Q: The target is the 8-oxo-dGTP diphosphatase MutT from Anthocerotibacteraceae: MNLPHKSVVVGLIVRDRKVLIDRRLDQGFLGGMWELPGGKVEPGETPEAAVAREIAEELNIQVAVGELLTVVEHPYPQFTLTLRCYRCDYRAGTPETRASQEIRWVCPKELTDFPFPPATVELFARIGNFLAGLKQSCP

The starting nanobody, numbered sequentially along its chain, is: QVQLVESGGGLVRTGGSLRLSCAASGSSDGIYVAKWYRQAPGLQREWIATIVNNGYVTYASSVEGRFTGSRENEETVYLYLNNLEPEDTAVYYCEVLFFSTSNSYWGQGTQVTVSS

This is the structural model for those sequences.
């Protein structure tokens, strides 16, 4: 009847026309799939602050948090999800796998080669014009 | 230009089955996300299923266990409607999103009518 609701922020982290993706740990719902870095918004925290904090905690890099690119609502069997995606411009640091199995910088055209959860797949579809702007020159 | 056509609707008795089809043409990209909706007269449009490019499908609780979505190929998705009830009577719509575009595309809808 009433499923739990999750409010999550993710960062589309851009460096040299590539975007950062990470692979979830194998445990739990959707384990082993790829995702964008991010996490839950904490009480009293703005979504922008949450995405910056999660990126720093998970990856040990600095980004400039930019515009909200899209919001996706998705009803999974176990919970309903509101997923907010922010543009994040890479500034400094070498990414570390603190919360994931693997990280990769990929060209936007390569995103369709990775298994993402349905909410993230819909997210990518909705930011297609933004991604198209990156694809033109990505090696 | 992109064209999206739903088909497969019709009149069926309670307990019957139908296969709806959503076919896209005119795009160089394959379907990345397809979403099925339905709308009965005087009611708001209801989301019922989402099918993504890797074949994963999520369902609204109202249809889970009775409806099955599938991806036939890059241009076509299906929605199998089983154990239909009169309450399933509606126009069924497909919304399609392609990778690298922010626009969504809608078909004209296909009518499903379930009689007692």
């Amino acid at each position: 009847m009433n499923l739990p609701h999750k409010s999550v922020v993710v960062g589309l982290i851009v460096r040299d026309r590539k975007v950062l993706i990470d692979r979830r740990l194998d445990q739990g719902f959707l384990g082993g799939m790829w995702e964008l870095p991010g996490g839950k918004v904490e009480p009293g925290e703005t979504p922008e602050a949450a995405v910056a904090r999660e990126i720093a905690e998970e990856l040990n890099i600095q980004v400039a948090v930019g515009e909200l690119l899209t919001v996706v609502e998705h009803p999974y069997p176990q919970f309903t999800l509101t997923l907010r995606c922010y543009r994040c411009d890479y500034r400094a640091g070498t990414p570390e796998t603190r919360a994931s199995q693997e990280i990769r910088w990929v060209c936007p055209k390569e995103l369709t080669d990775f298994p993402f959860p349905p909410a993230t797949v819909e997210l990518f579809a909705r930011i297609g014009n933004f991604l198209a702007g990156l694809k033109q020159s990505c090696p | 230009q992109v064209q999206l056509v739903e088909s497969g609707g019709g009149l069926v008795r309670t307990g019957g089955s139908l296969r709806l089809s959503c076919a896209a043409s005119g795009s160089s990209d394959g379907i990345y996300v397809a979403k099925w909706y339905r709308q009965a007269p005087g009611l708001q449009r209801e989301w019922i299923a989402t099918i993504v490019n890797n074949g994963y499908v999520t369902y609204a609780s109202s249809v889970e266990g009775r409806f099955t979505g599938s991806r036939e190929n890059e241009e076509t998705v299906y929605l199998y409607l089983n154990n239909l009830e009169p309450e399933d009577t509606a126009v069924y719509y497909c919304e399609v999103l392609f990778f690298s575009t922010s626009n969504s595309y809608w078909g004209q809808g296909t009518q499903v009518t379930v009689s007692s």

A: All structures and binding effects here are model predictions, so experiments might show something different.

Q: What does N54R do in the binder's CDR2?

A: Predicted affinity is essentially unchanged. N54 hydrogen-bonds to the target's F116 backbone, whereas arginine bonds to the D113 backbone and lies along D113, F114 and P115. The exchange appears even, and the starting design remains the template.

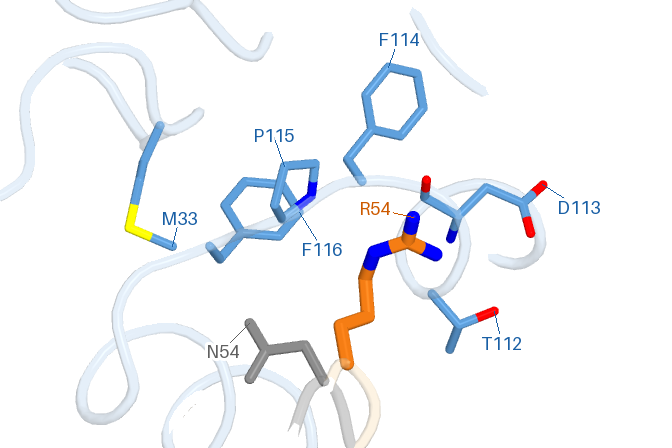
N54R near target D113 to F116, with the old side chain gray, the new one orange and the target blue. Only one of the repeated predictions is pictured each time, with dashes for its possible hydrogen bonds; only those that persist from model to model count as bonds in the text.

Q: And D29S/N54R/S100G, spanning all three CDRs?

A: Predicted affinity increases, making this the template. R54 again bonds to the target's D113 backbone. Binder position 29 has no lasting contact either way. G100 gives up serine's hydrogen bond to target K135, while nearby S102 gains one to the target's G128 backbone. Since N54R alone is neutral, the other substitutions probably contribute, but neither is isolated.

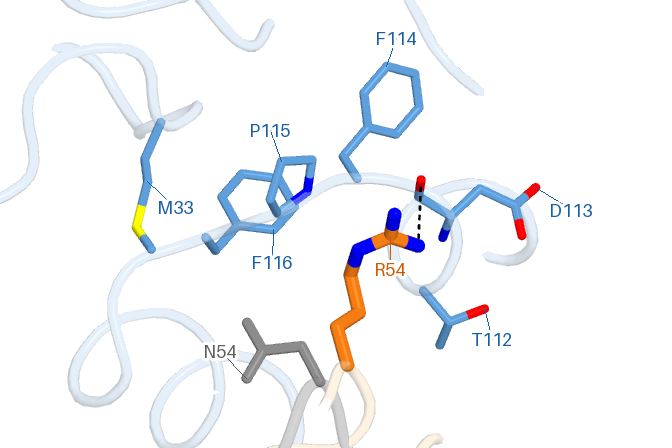
N54R beside target D113, F114, P115 and F116.

Q: What about Y32F/K35R in CDR1, with the reversion R54N?

A: Predicted binding holds level, so the template stays. F32 keeps the tyrosine's contacts with target V121 and A125, but not T112 and F124. R35 preserves the salt bridge to target E122, and N54 only grazes target F116. Retaining a ring and a positive charge may be enough.

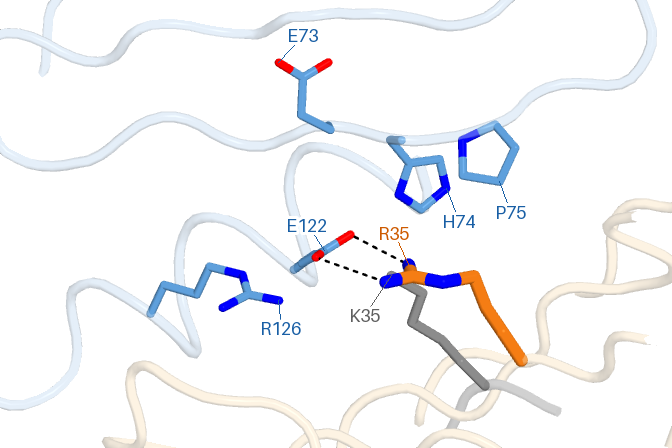
K35R among target P75, E122 and R126.

Q: How does R54F/S102G compare?

A: Predicted affinity is about the same, and neither substitution is kept. F54 covers target D113 to P115 without arginine's hydrogen bond. In CDR3, G102 replaces serine's bonds to the target's R126, G128 and N129 backbone with one backbone bond to A125. Neither original side chain looks indispensable.

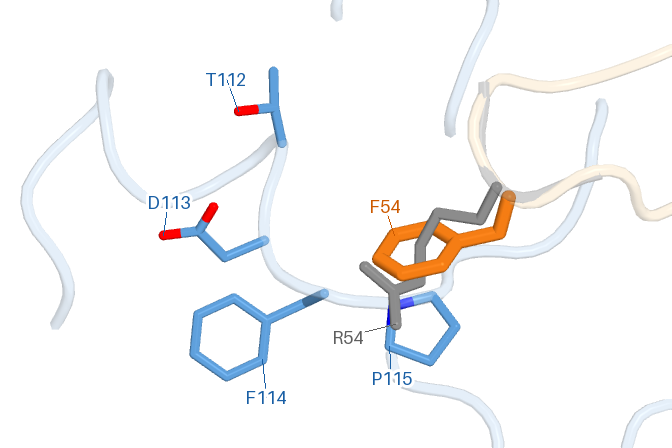
R54F beside target D113, F114 and P115.

Q: What follows from N53D/T58K in CDR2?

A: Predicted affinity falls sharply, and the pair is dropped. In the template, N53 hydrogen-bonds to the target's T112 backbone and T58 rests against target Y76. The mutant has no reliable binding pose, so the cause is uncertain, though aspartate cannot donate a hydrogen bond as asparagine can.

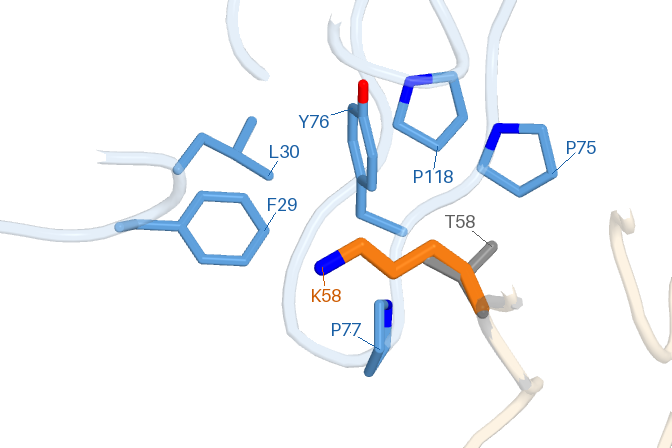
T58K laid onto the earlier pose, near target L30, Y76 and P118.

Q: And Y32G/K35R in CDR1 with T50I in CDR2?

A: These are predicted to impair binding severely, leaving no credible pose. Glycine removes the ring that covers target T112, V121, F124 and A125, a plausible cause. K35R was tolerated in an earlier combination, but isoleucine could also matter where T50 brushes target H74 and P118. The template stays.

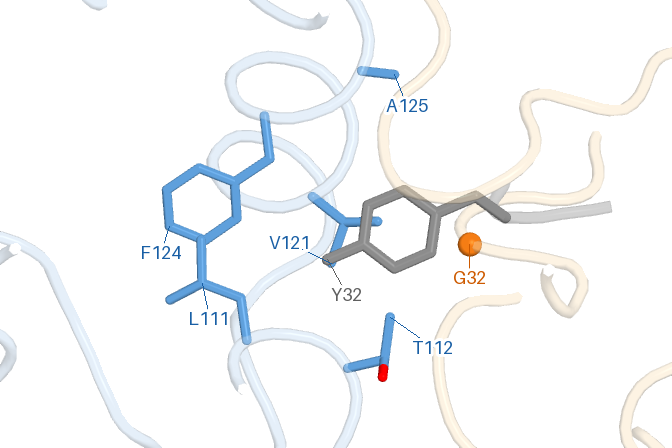
Y32G opposite target T112, V121, F124 and A125.

Q: What happens with V52W/R54K/S102Y?

A: Predicted affinity decreases greatly, so the mutant is discarded. It cannot be placed with confidence. V52 sits against target P118 and V121, and S102 against the backbone around target G128, so large rings might crowd either site. Lysine seems a less likely cause, given the variety tolerated at binder position 54.

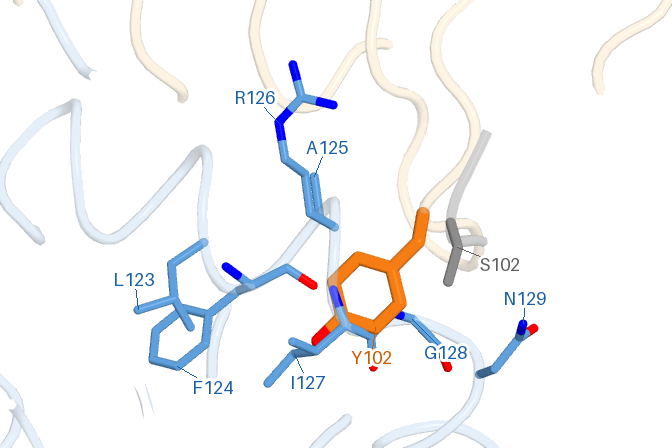
S102Y laid onto the earlier pose, near target R126, G128 and N129.

Q: What does T101D do in CDR3?

A: Predicted affinity hardly moves. Threonine and aspartate both just skim target A125 and G128, so the new charge finds no evident partner. The template is unchanged.

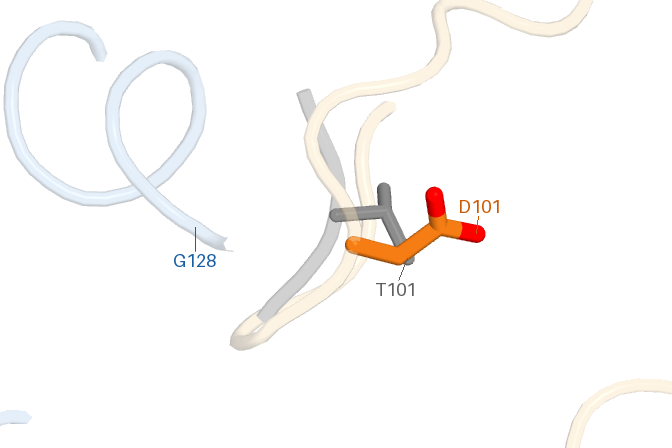
T101D next to target G128.

Q: How about V52T in CDR2 with L97Y in CDR3?

A: The pair is predicted to improve binding and becomes the template. T52, similar in shape to valine, still meets target P118 and V121. Y97 lies against target A125 and R126, as leucine did. Binder V33 and T58 gain contacts with target V121 and P118 respectively, although binder E95 loses its salt bridge to R126. A ring may suit the arginine's flat face, but the credit cannot be divided.

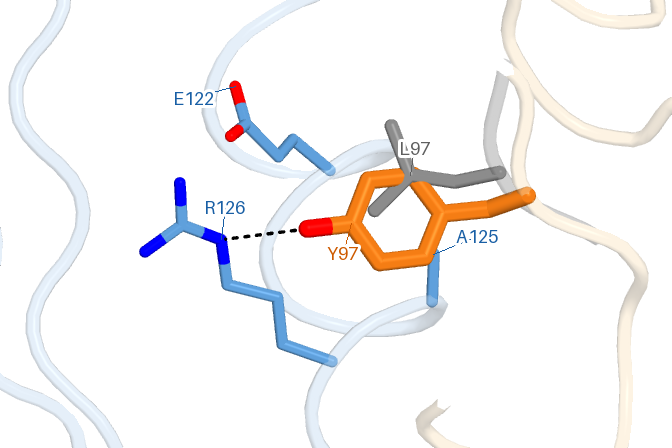
L97Y beside target E122, A125 and R126.

Q: What is the effect of Y32L/T58W?

A: Predicted affinity falls, and the template stands. L32 reaches target V121 and A125 but loses T112 and F124. W58 adds target L30 and M33 to threonine's contacts with Y76 and P118, while binder Y56 loses P118. F32 showed the same reduced contacts in a neutral mutant, so the missing ring or tryptophan's bulk may matter more.

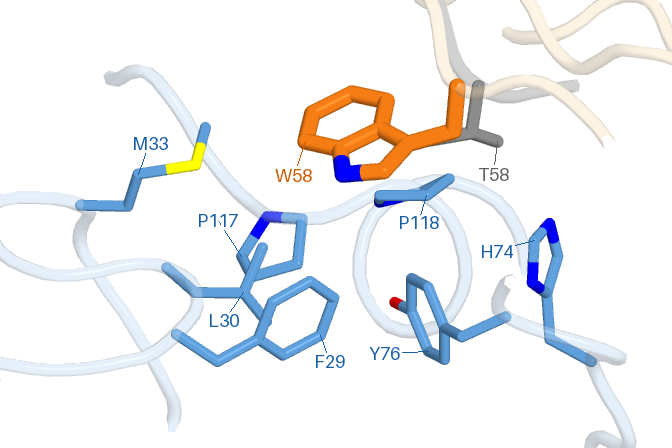
T58W among target L30, M33, Y76 and P118.

Q: And G100I/T101S in CDR3?

A: Predicted affinity decreases, so both are left behind. I100 presses against target L131 and A132, where glycine made only glancing contact, and S101 stays as peripheral as threonine. The contacts do not explain the loss.

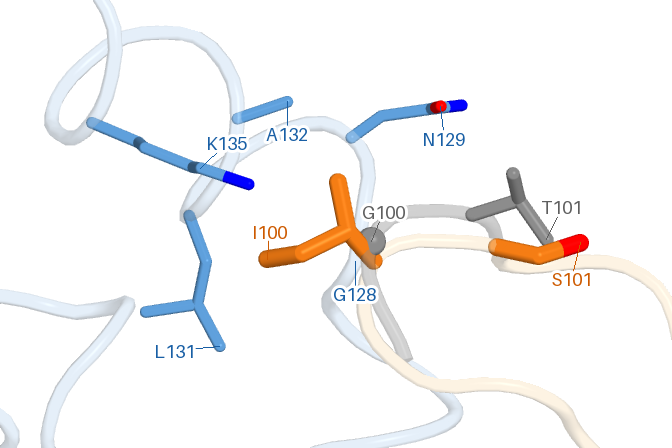
G100I/T101S near target G128, N129, L131 and A132.

Q: What about Y32R/R54L/Y56D?

A: This mutant is predicted to impair binding heavily and is set aside. No dependable pose emerges. In the template, R54 touches target P115, Y32 covers the patch around target V121, and Y56 meets target L30, M33 and P118. Putting charges on those two largely nonpolar surfaces is probably costly.

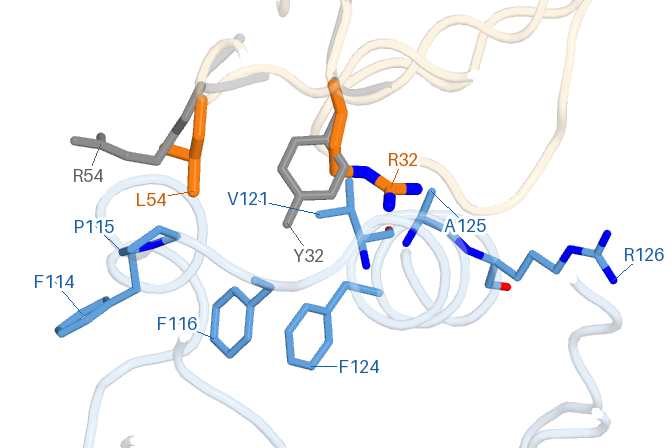
Y32R/R54L laid onto the earlier pose, near target P115, V121, F124 and A125.

Q: How does N53T/T101I fare?

A: Predicted affinity drops steeply, and the template stays. T53 touches target T112 but loses asparagine's hydrogen bond to its backbone. I101, like threonine, only skims target A125, G128 and N129. The lost bond is the visible suspect, though an exposed isoleucine could contribute.

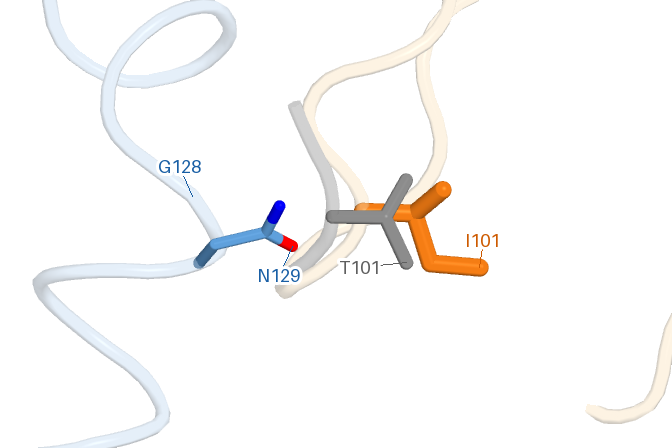
T101I beside target G128 and N129.

Q: What does T101D do on the current template?

A: This time predicted affinity rises, and the substitution is carried forward. Aspartate keeps the same faint contacts with target A125, G128 and N129, so these offer no explanation. It was neutral before V52T/L97Y, suggesting that its effect depends on the background.

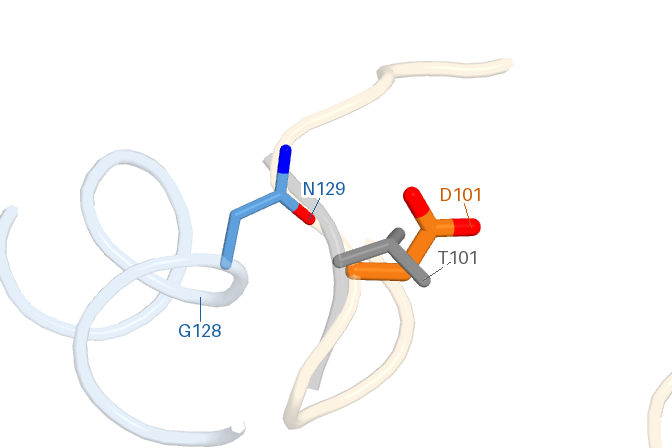
T101D near target G128 and N129.

Q: And T50Y/F99H/G100A?

A: A large decrease in predicted affinity rules this out. The model finds no trustworthy pose. F99 normally nestles among target P108, L111, T112 and L131, a mostly hydrophobic site that may suit polar histidine poorly. Tyrosine could also crowd target H74, which T50 touches, and alanine's part is unknown.

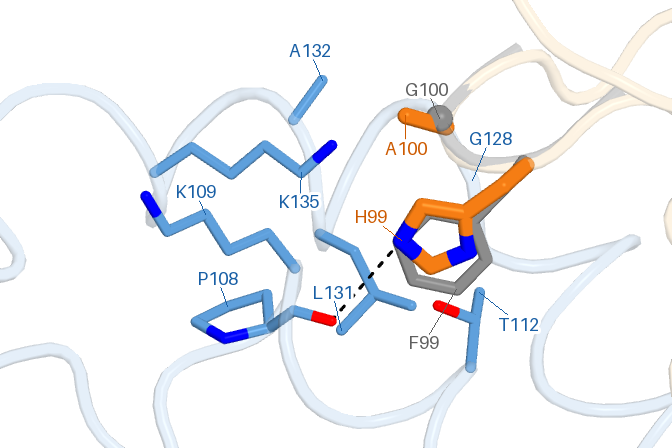
F99H/G100A near target P108, T112, L131 and A132.

Q: What does G100L do?

A: Predicted affinity stays level, as does the choice of template. Leucine gains contacts with target L131, A132 and K135, but binder F99 loses L131. The two side chains may compete for the same surface.

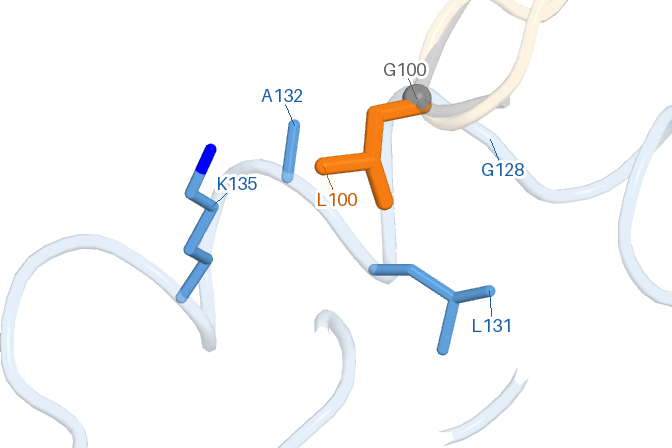
G100L beside target L131, A132 and K135.

Q: Which design is best overall?

A: The one carrying D29S/V52T/N54R/L97Y/S100G/T101D, with a confidently modelled interface and far higher predicted affinity than the start: QVQLVESGGGLVRTGGSLRLSCAASGSSSGIYVAKWYRQAPGLQREWIATITNRGYVTYASSVEGRFTGSRENEETVYLYLNNLEPEDTAVYYCEVYFFGDSNSYWGQGTQVTVSS

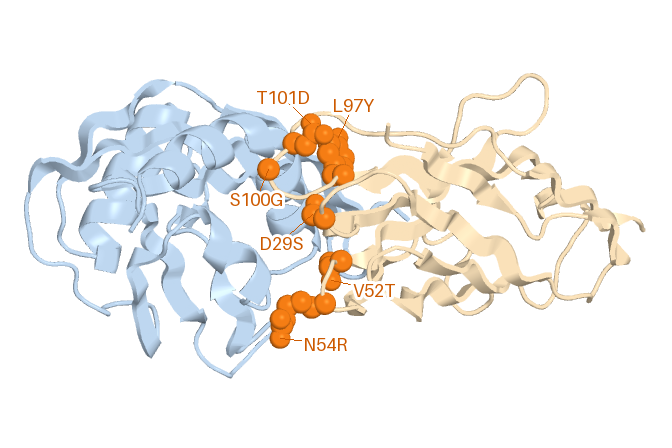
The final complex, with the target pale blue, the binder pale orange and side chains that differ from the start as orange spheres.

Q: What does this target want from a binder?

A: The predictions favor aromatic side chains on its nonpolar patches: binder Y32 over target V121, F124 and A125, Y56 against L30, M33 and P118, and F99 among P108, L111 and L131. They also favor asparagine at binder 53 for the target's T112 backbone, a positive residue at 35 for target E122, and compact residues at 50, 52 and 58. Tyrosine at 97, paired with T52, suits target A125 and R126, and aspartate at 101 helps in that background. Position 54 is permissive, while added bulk at 100 brings no gain.

The things to avoid are removing the aromatic rings or replacing them with polar groups, changing N53, and putting large rings at 50, 52 or 58. These warnings come from combined substitutions, so each is an inference.